# Learning a binder one mutant at a time: UPF0102 protein A3H36_05235

Our target is the UPF0102 protein A3H36_05235, from the Terrabacteria group.

Target sequence: MPHDRRLFGDAGERAAEHELVRRGMRVLARNARTRYGEIDLICHDGRGFVFVEVKTRRASSFVSALEAVDGLKLTRLTHLAEAWLALHGSRSANWRLAVLALTVSGGRATAELLDVEG

The binder is a 74-residue minibinder, and this is where it starts.

Starting binder sequence: MSMEFIYRDSKGEVLAEIEVSIKNADKVEKQMEKQIKKKLKEQGKDSEKRVKRIFFLLKIVIVIIVPFLKYLSQ

A model of the two together, with the target as the first chain:
Amino acid sequence: MPHDRRLFGDAGERAAEHELVRRGMRVLARNARTRYGEIDLICHDGRGFVFVEVKTRRASSFVSALEAVDGLKLTRLTHLAEAWLALHGSRSANWRLAVLALTVSGGRATAELLDVEG
Amino acid sequence: MSMEFIYRDSKGEVLAEIEVSIKNADKVEKQMEKQIKKKLKEQGKDSEKRVKRIFFLLKIVIVIIVPFLKYLSQ
């Protein structure tokens, strides 16, 4: 049962990365930190970058992923992605952002993916 | 334990939705891809570039949610 925001321990993160690589994906960073915050996963599909922010909530409303796209939060996530790209010499690369909300309530779980085109 | 997986576009529209369990985890990607492609075609948004980008993101997310479901099922 999750009781904090670190749902993927080191072993879980390594397993996820191995599976992504087995599927032919490039995982560039996990838990990437900038001075503006953290991005949970950064991948590359051969044509551009995908930034994935994972939010986990317990016994919460279903609207948490949609809340992540309000103007202030989206602006902050965009700034995080742009800062990472600039730091890694990829300022003009194609990229996009996704938010994955994982909600657990009363023996049910919901994974809601919001594809936020950058 | 099972989990509802919902894929929304940037406007909040549902492109696909499936109940994920440990038993069907291997089939989730294909079933979601089928729903997404059908929905995009109905919207006139099924360009090859867009479909490939969406399917790539789907692959990433499925790799995240299946271990999460297994963790919750312990």

Every structure and every binding effect described here is a computed estimate, not a measurement, and would need experiments to confirm it.

## Strand 1 and the target strand from Ala109 to Asp115

The first mutant is p.Met3Phe+p.Arg8Val, two changes in the binder's strand 1. It is predicted to bind much more weakly than the starting design, which stays the running best. In that design, binder Met3 packs against target Ala109, Thr110 and Ala111, while binder Arg8 forms a salt bridge with target Glu112. The model finds no trustworthy placement for the mutant, so its new contacts can't be read. One likely factor is charge: valine cannot replace arginine's salt bridge.

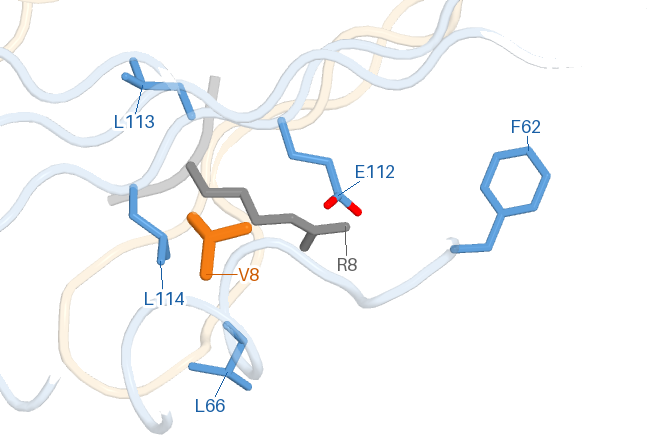
Close-up of p.Arg8Val, with the old side chain in gray, the new one in orange, and target residues Phe62, Leu66, Glu112, Leu113 and Leu114 in blue. In every panel, a dashed line is a polar contact in that particular model; the discussion ignores those that don't recur across predictions.

Next comes p.Phe5Trp+p.Lys59Trp, one change in strand 1 and one in helix 2, the binder's long second helix. Binding is predicted to be far weaker, and the running best stands. Before the changes, binder Phe5 rests on target Ala111 and binder Lys59 on target Met25. Again the modelled complex is too uncertain to show what either tryptophan does. Tryptophan is the bulkiest side chain, and fitting two of them may be the difficulty, but the pair cannot be separated.

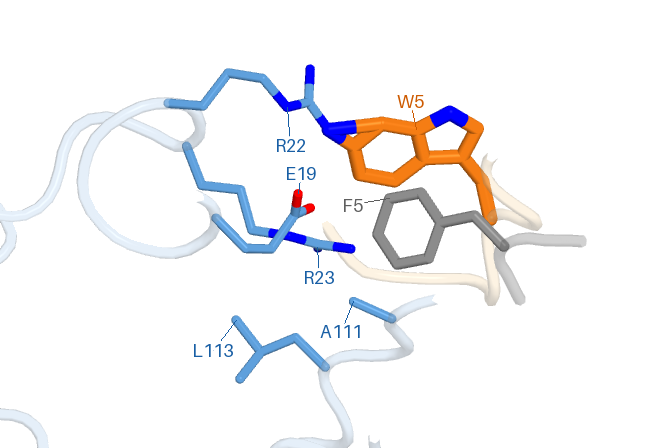
Close-up of p.Phe5Trp beside target residues Glu19, Arg22, Arg23, Ala111 and Leu113.

## Helix 2 beside Arg96

Now p.Lys49Gln+p.Leu57Phe, both in helix 2. The mutant is predicted to bind more weakly, so neither change is kept. Residue 49 has no steady target contact before or after. At position 57, leucine packs on target Arg96, Ala98, Leu113 and Asp115; phenylalanine gives up Leu113 and picks up Val50. The number of neighbors hardly changes, so contacts alone don't settle it. Perhaps the larger ring fits this spot less comfortably.

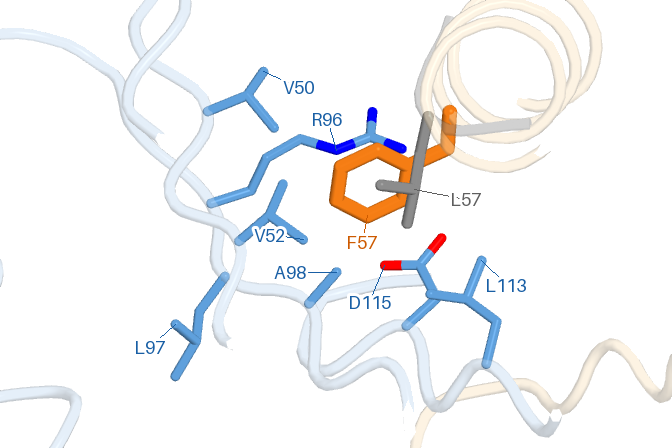
Close-up of p.Leu57Phe with target residues Val50, Val52, Arg96, Leu97, Ala98, Leu113 and Asp115.

Staying on the helix, we try p.Arg53Lys+p.Val61Tyr. This mutant is predicted to bind much more weakly, and the running best is unchanged. Binder Arg53 packs on target Arg96 and hydrogen-bonds to it through its own backbone, although the two side chains carry like charges. Lysine keeps that positive charge. Binder Val61 sits on target Leu100 and Leu113, a greasy patch where tyrosine is both larger and more polar, which may be unwelcome. No reliable pose emerges, so the blame stays shared.

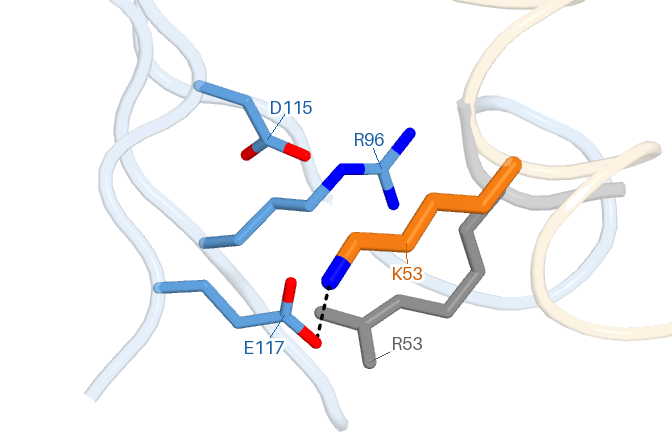
Close-up of p.Arg53Lys near target residues Arg96, Asp115 and Glu117.

A broader mutant follows: p.Glu4Arg+p.Glu29Lys+p.Phe56Arg+p.Leu57Tyr, touching strand 1, helix 1 and helix 2. It is predicted to impair binding severely, and nothing is carried forward. Arg4 keeps the backbone hydrogen bonds to target Ala109 and Ala111. Lys29 loses the salt bridge that Glu29 makes with target Arg23. Phe56 packs on target Met25, His44, Asp45 and Val50, whereas Arg56 lies near Arg47 and Arg96. Tyr57 even gains a hydrogen bond to the backbone of target Leu97. The added positive charge beside target arginines probably hurts, though four changes came together.

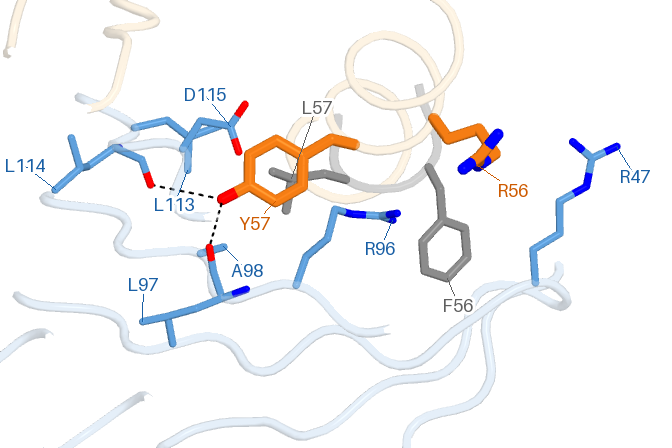
Close-up of p.Leu57Tyr and p.Phe56Arg with target residues Arg47, Arg96, Leu97, Ala98, Leu113, Leu114 and Asp115.

## The two ends of the binder

Toward the end of helix 2 we make p.Lys49Arg+p.Leu72Asn. The mutant is predicted to bind about as tightly as the running best, which is kept. Residue 49 still finds no steady partner. Leu72 packs on target Val104, and Asn72 lets that contact go. The contact may therefore matter little, unless the other change hides a cost.

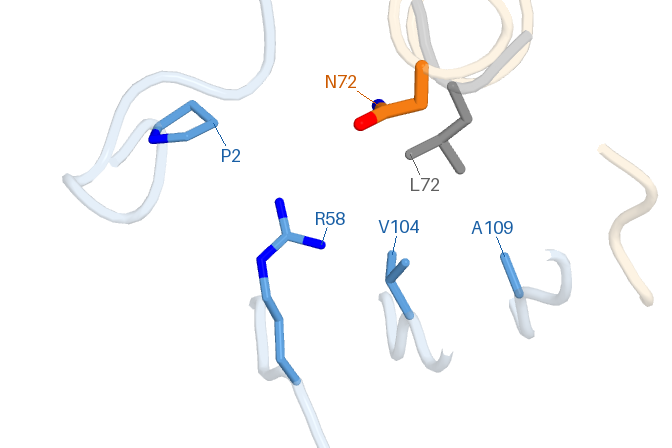
Close-up of p.Leu72Asn with target residues Pro2, Arg58, Val104 and Ala109.

At the opposite end sits p.Met1Ile+p.Phe5Met, in the opening loop and strand 1. Predicted binding is again about level, and the running best keeps its original residues. Ile1 covers target Gly107 just as Met1 does. Met5 only grazes Ala111, where Phe5 packs properly. All four side chains are apolar, which may be why the exchange makes so little difference.

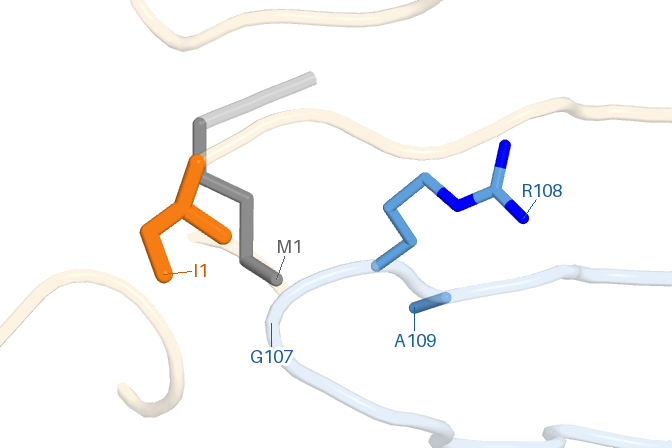
Close-up of p.Met1Ile with target residues Gly107, Arg108 and Ala109.

The next mutant is p.Arg8Trp+p.Asp9Phe+p.Glu29Trp+p.Ile60Leu. Binding is predicted to be much weaker, and the running best survives. Two salt bridges are at stake: binder Arg8 with target Glu112, and binder Glu29 with target Arg23. Tryptophan is uncharged and can restore neither, a plausible part of the loss. Asp9 touches target Leu114 and Asp115 only lightly, while Ile60 nestles among Leu20, Met25, Cys43 and Val50. With no dependable pose, we can't divide the damage among the four.

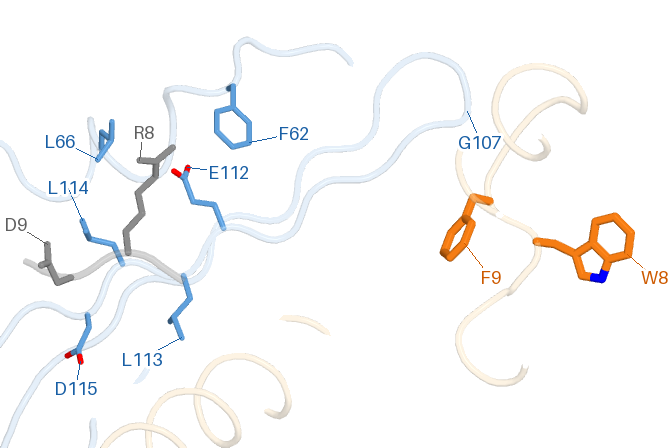
Close-up of p.Arg8Trp and p.Asp9Phe, laid onto the earlier design's pose, with target residues Phe62, Leu66, Gly107, Glu112, Leu113, Leu114 and Asp115.

## The stretch facing Arg96, Asp45 and Arg47

Back to helix 2 for p.Arg53Gln+p.Phe56Gln. This mutant is predicted to bind more tightly, and both changes enter the running best. Gln53 keeps the backbone hydrogen bond to target Arg96 but no longer sets a positive charge beside it. That relief is a reasonable explanation, and it fits the earlier lysine, which kept the charge. Gln56 still packs on target Met25 and Asp45, while giving up His44 and Val50. Elsewhere, binder Lys52 now packs on target Arg47 despite their like charges. The two glutamines arrive together, so neither earns sole credit.

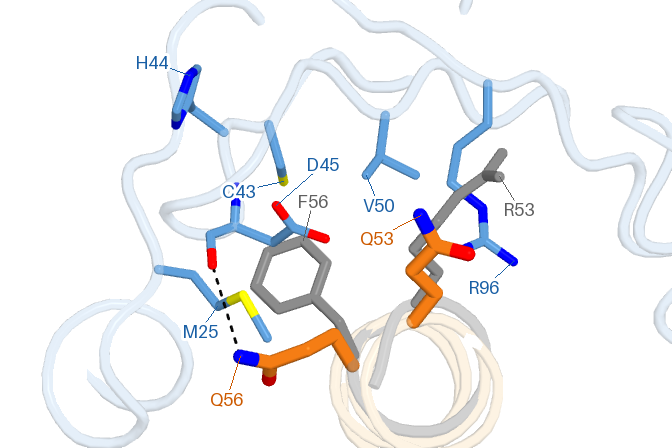
Close-up of p.Phe56Gln and p.Arg53Gln with target residues Met25, Cys43, His44, Asp45, Val50 and Arg96.

On that background we test p.Tyr7Trp+p.Leu57Phe+p.Ile60Leu+p.Leu72Ile. It is predicted to bind far more weakly, so all four are dropped. Tyr7 packs on target Leu113 and Asp115 and hydrogen-bonds to Asp115; Trp7 retains only the Leu113 packing. Phe57 touches more of the target than Leu57 does, adding Val50 and Val52. Leu60 trades Val50 for Leu41, and Ile72 still meets Val104. Losing the polar partner for Asp115 may contribute, but the mutant cannot isolate it.

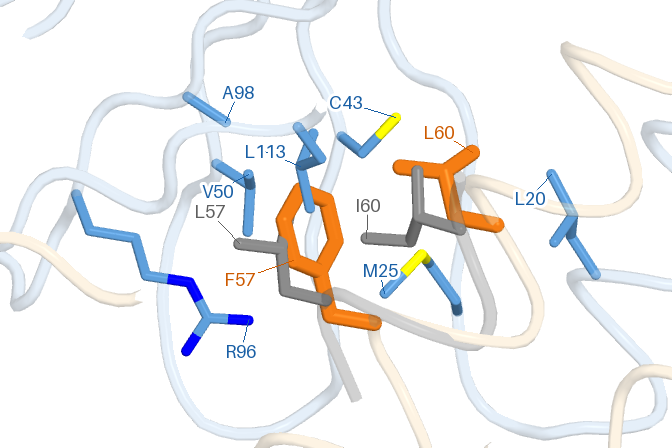
Close-up of p.Leu57Phe and p.Ile60Leu with target residues Leu20, Met25, Cys43, Val50, Arg96, Ala98 and Leu113.

## Strand 1 and the loop after it, from Glu112 to Gly118

We return to the strand with p.Ser2Asp+p.Arg8Gln. Binding is predicted to be weaker, and the running best holds. Residue 2 brushes target Ala109 either way. Gln8 keeps the backbone hydrogen bonds to target Leu113 and Asp115, but the salt bridge with Glu112 and the packing on Leu66 disappear. Glutamine is polar yet uncharged, so the missing charge is a likely reason.

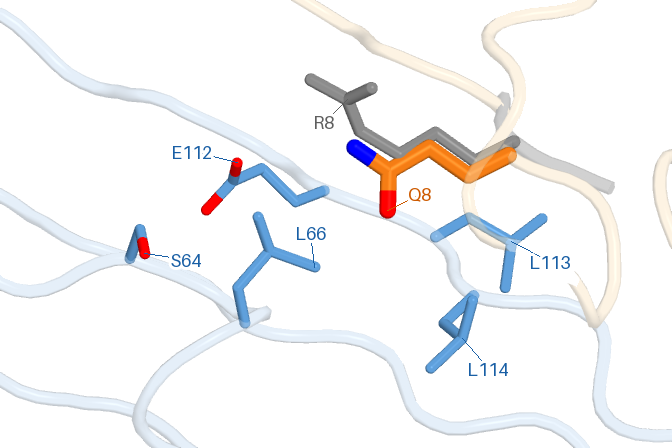
Close-up of p.Arg8Gln with target residues Ser64, Leu66, Glu112, Leu113 and Leu114.

Consider p.Ser2Lys+p.Phe5Lys+p.Lys52Arg+p.Lys59Arg, which spans the opening loop, strand 1 and helix 2. The mutant is predicted to bind much more weakly and is set aside. In the running best, Phe5 packs on target Ala111 and Leu113, Lys52 on Arg47, and Lys59 on Met25. No believable pose replaces that picture. Lys5 would bring a charge to an apolar patch, a probable handicap; the two lysine-to-arginine changes keep their charge, and their own effects remain unknown.

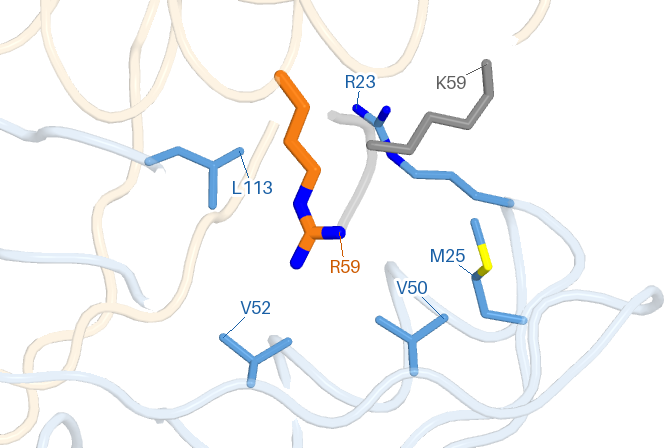
Close-up of p.Lys59Arg, laid onto the earlier design's pose, with target residues Arg23, Met25, Val50, Val52 and Leu113.

In the loop after strand 1 and near the tail of helix 2, we make p.Ser10Tyr+p.Tyr71Ser. It is predicted to impair binding, and the running best is retained. Tyr10 holds the backbone hydrogen bond to target Asp115 but loses Ser10's packing on Val116 and Gly118. Perhaps the larger side chain is harder to accommodate there. Residue 71 has no steady target contact in either version.

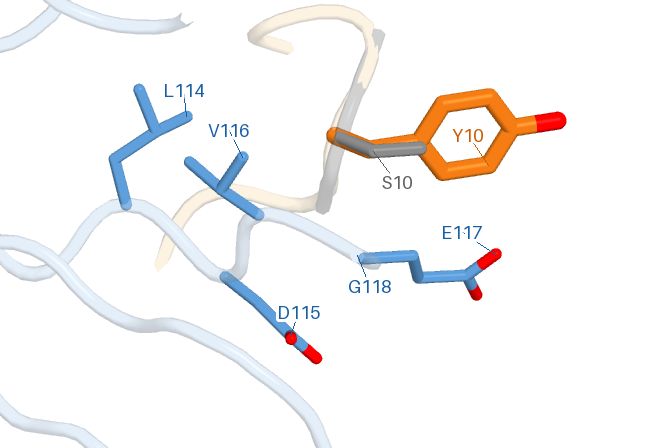
Close-up of p.Ser10Tyr with target residues Leu114, Asp115, Val116, Glu117 and Gly118.

## Strand 1 and helix 2 together

Here is p.Phe5Leu+p.Lys49Glu+p.Lys52Arg+p.Leu57Val. The mutant is predicted to bind more tightly, and all four changes join the two glutamines in the running best. Leu5 still packs on target Ala111, without Leu113. Glu49 lightly touches target Arg47, and Arg52 packs on that same residue despite the like charge. Val57 keeps Arg96, Leu113 and Asp115, swapping Ala98 for Val50. Nearby, binder Arg50 gains a salt bridge with target Glu117. The smaller Val57 may suit a site where larger rings fare poorly, but the gain belongs to the group.

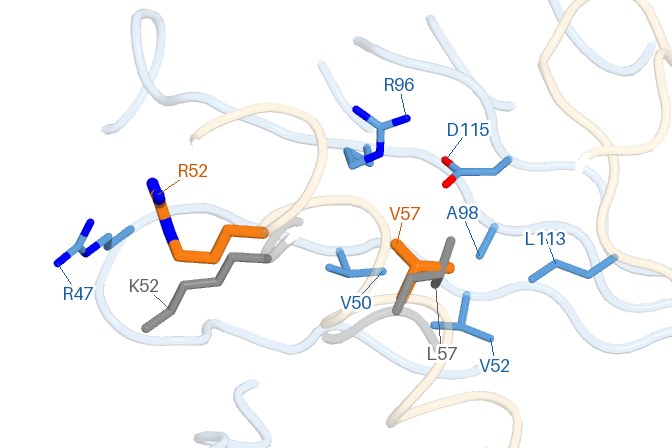
Close-up of p.Leu57Val and p.Lys52Arg with target residues Arg47, Val50, Val52, Arg96, Ala98, Leu113 and Asp115.

Onto this we put p.Ser2Asn+p.Arg8Tyr+p.Ile60Tyr+p.Ile65Pro. Predicted binding drops sharply, and the changes are discarded. Tyr8 hydrogen-bonds to target Glu112, but the salt bridge is gone. Tyr60 gains Asp45, including a hydrogen bond to its backbone, while losing Leu20. Pro65 packs on Leu100 and Ala111, yet proline tends to disrupt a helix, a likely liability. Asn2 still only brushes Ala109.

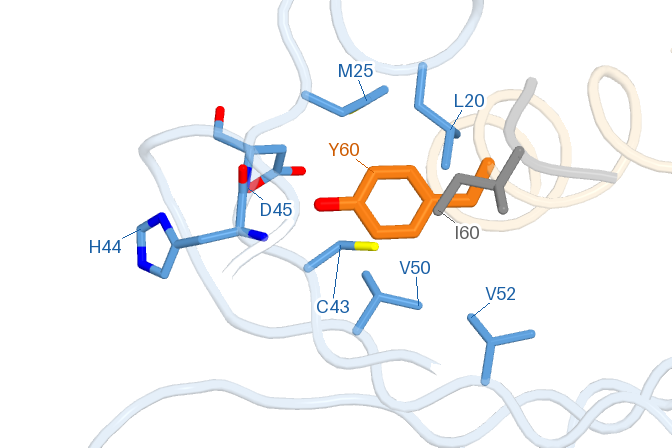
Close-up of p.Ile60Tyr with target residues Leu20, Met25, Cys43, His44, Asp45, Val50 and Val52.

Then there is p.Glu4Val+p.Tyr7Met in strand 1. It is predicted to bind much more weakly, leaving the running best in place. Val4 preserves both backbone hydrogen bonds, to target Ala109 and Ala111, so the contacts give no reason to fault it. Met7 still packs on Leu113 and Asp115 but lacks Tyr7's hydrogen bond to Asp115. That lost polar contact may matter, though its share is unresolved.

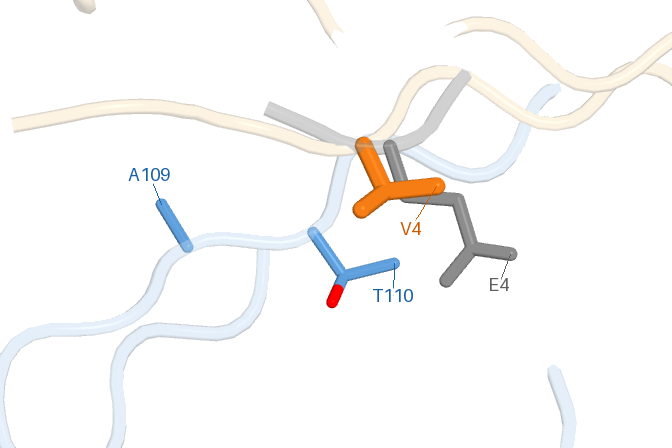
Close-up of p.Glu4Val with target residues Ala109 and Thr110.

The overall best is therefore the design carrying p.Phe5Leu+p.Lys49Glu+p.Lys52Arg+p.Arg53Gln+p.Phe56Gln+p.Leu57Val, predicted to bind far more tightly than the start.

Final binder sequence: MSMELIYRDSKGEVLAEIEVSIKNADKVEKQMEKQIKKKLKEQGKDSEERVRQIFQVLKIVIVIIVPFLKYLSQ

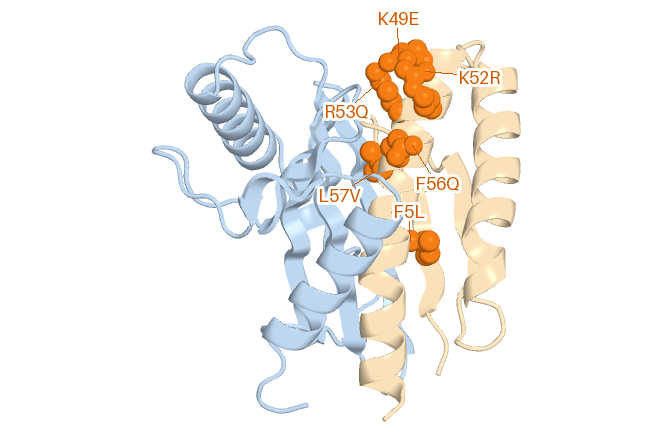
The whole final complex, with the target in pale blue, the binder in pale orange, and the side chains that differ from the start as orange spheres.

## What this target wants from a binder

The predictions favor a strand that pairs with target Ala109 to Asp115 through its backbone, and a long helix that lays apolar side chains on the neighboring surface.

On the strand, they favor arginine at position 8, facing Glu112: valine, tryptophan, glutamine and tyrosine all appear in weaker mutants, each with other changes. Tyrosine at 7 is favored for packing and its hydrogen bond to Asp115. Position 5 seems to want an uncharged, apolar side chain of moderate size; leucine is in the best design, while tryptophan and lysine appear in losing combinations. Glutamate at 4 is worth keeping, though its contacts don't say why.

On the helix, valine at 57 is favored over phenylalanine or tyrosine, and isoleucine at 60 over leucine or tyrosine, always with the caveat of combined changes. Val61 and Ile65 serve the apolar surface around Leu100; avoid a bulky polar tyrosine at the first and proline at the second. Near Arg96 and Asp45, neutral glutamines at 53 and 56 look better than added positive charge. Leu72 appears more forgiving.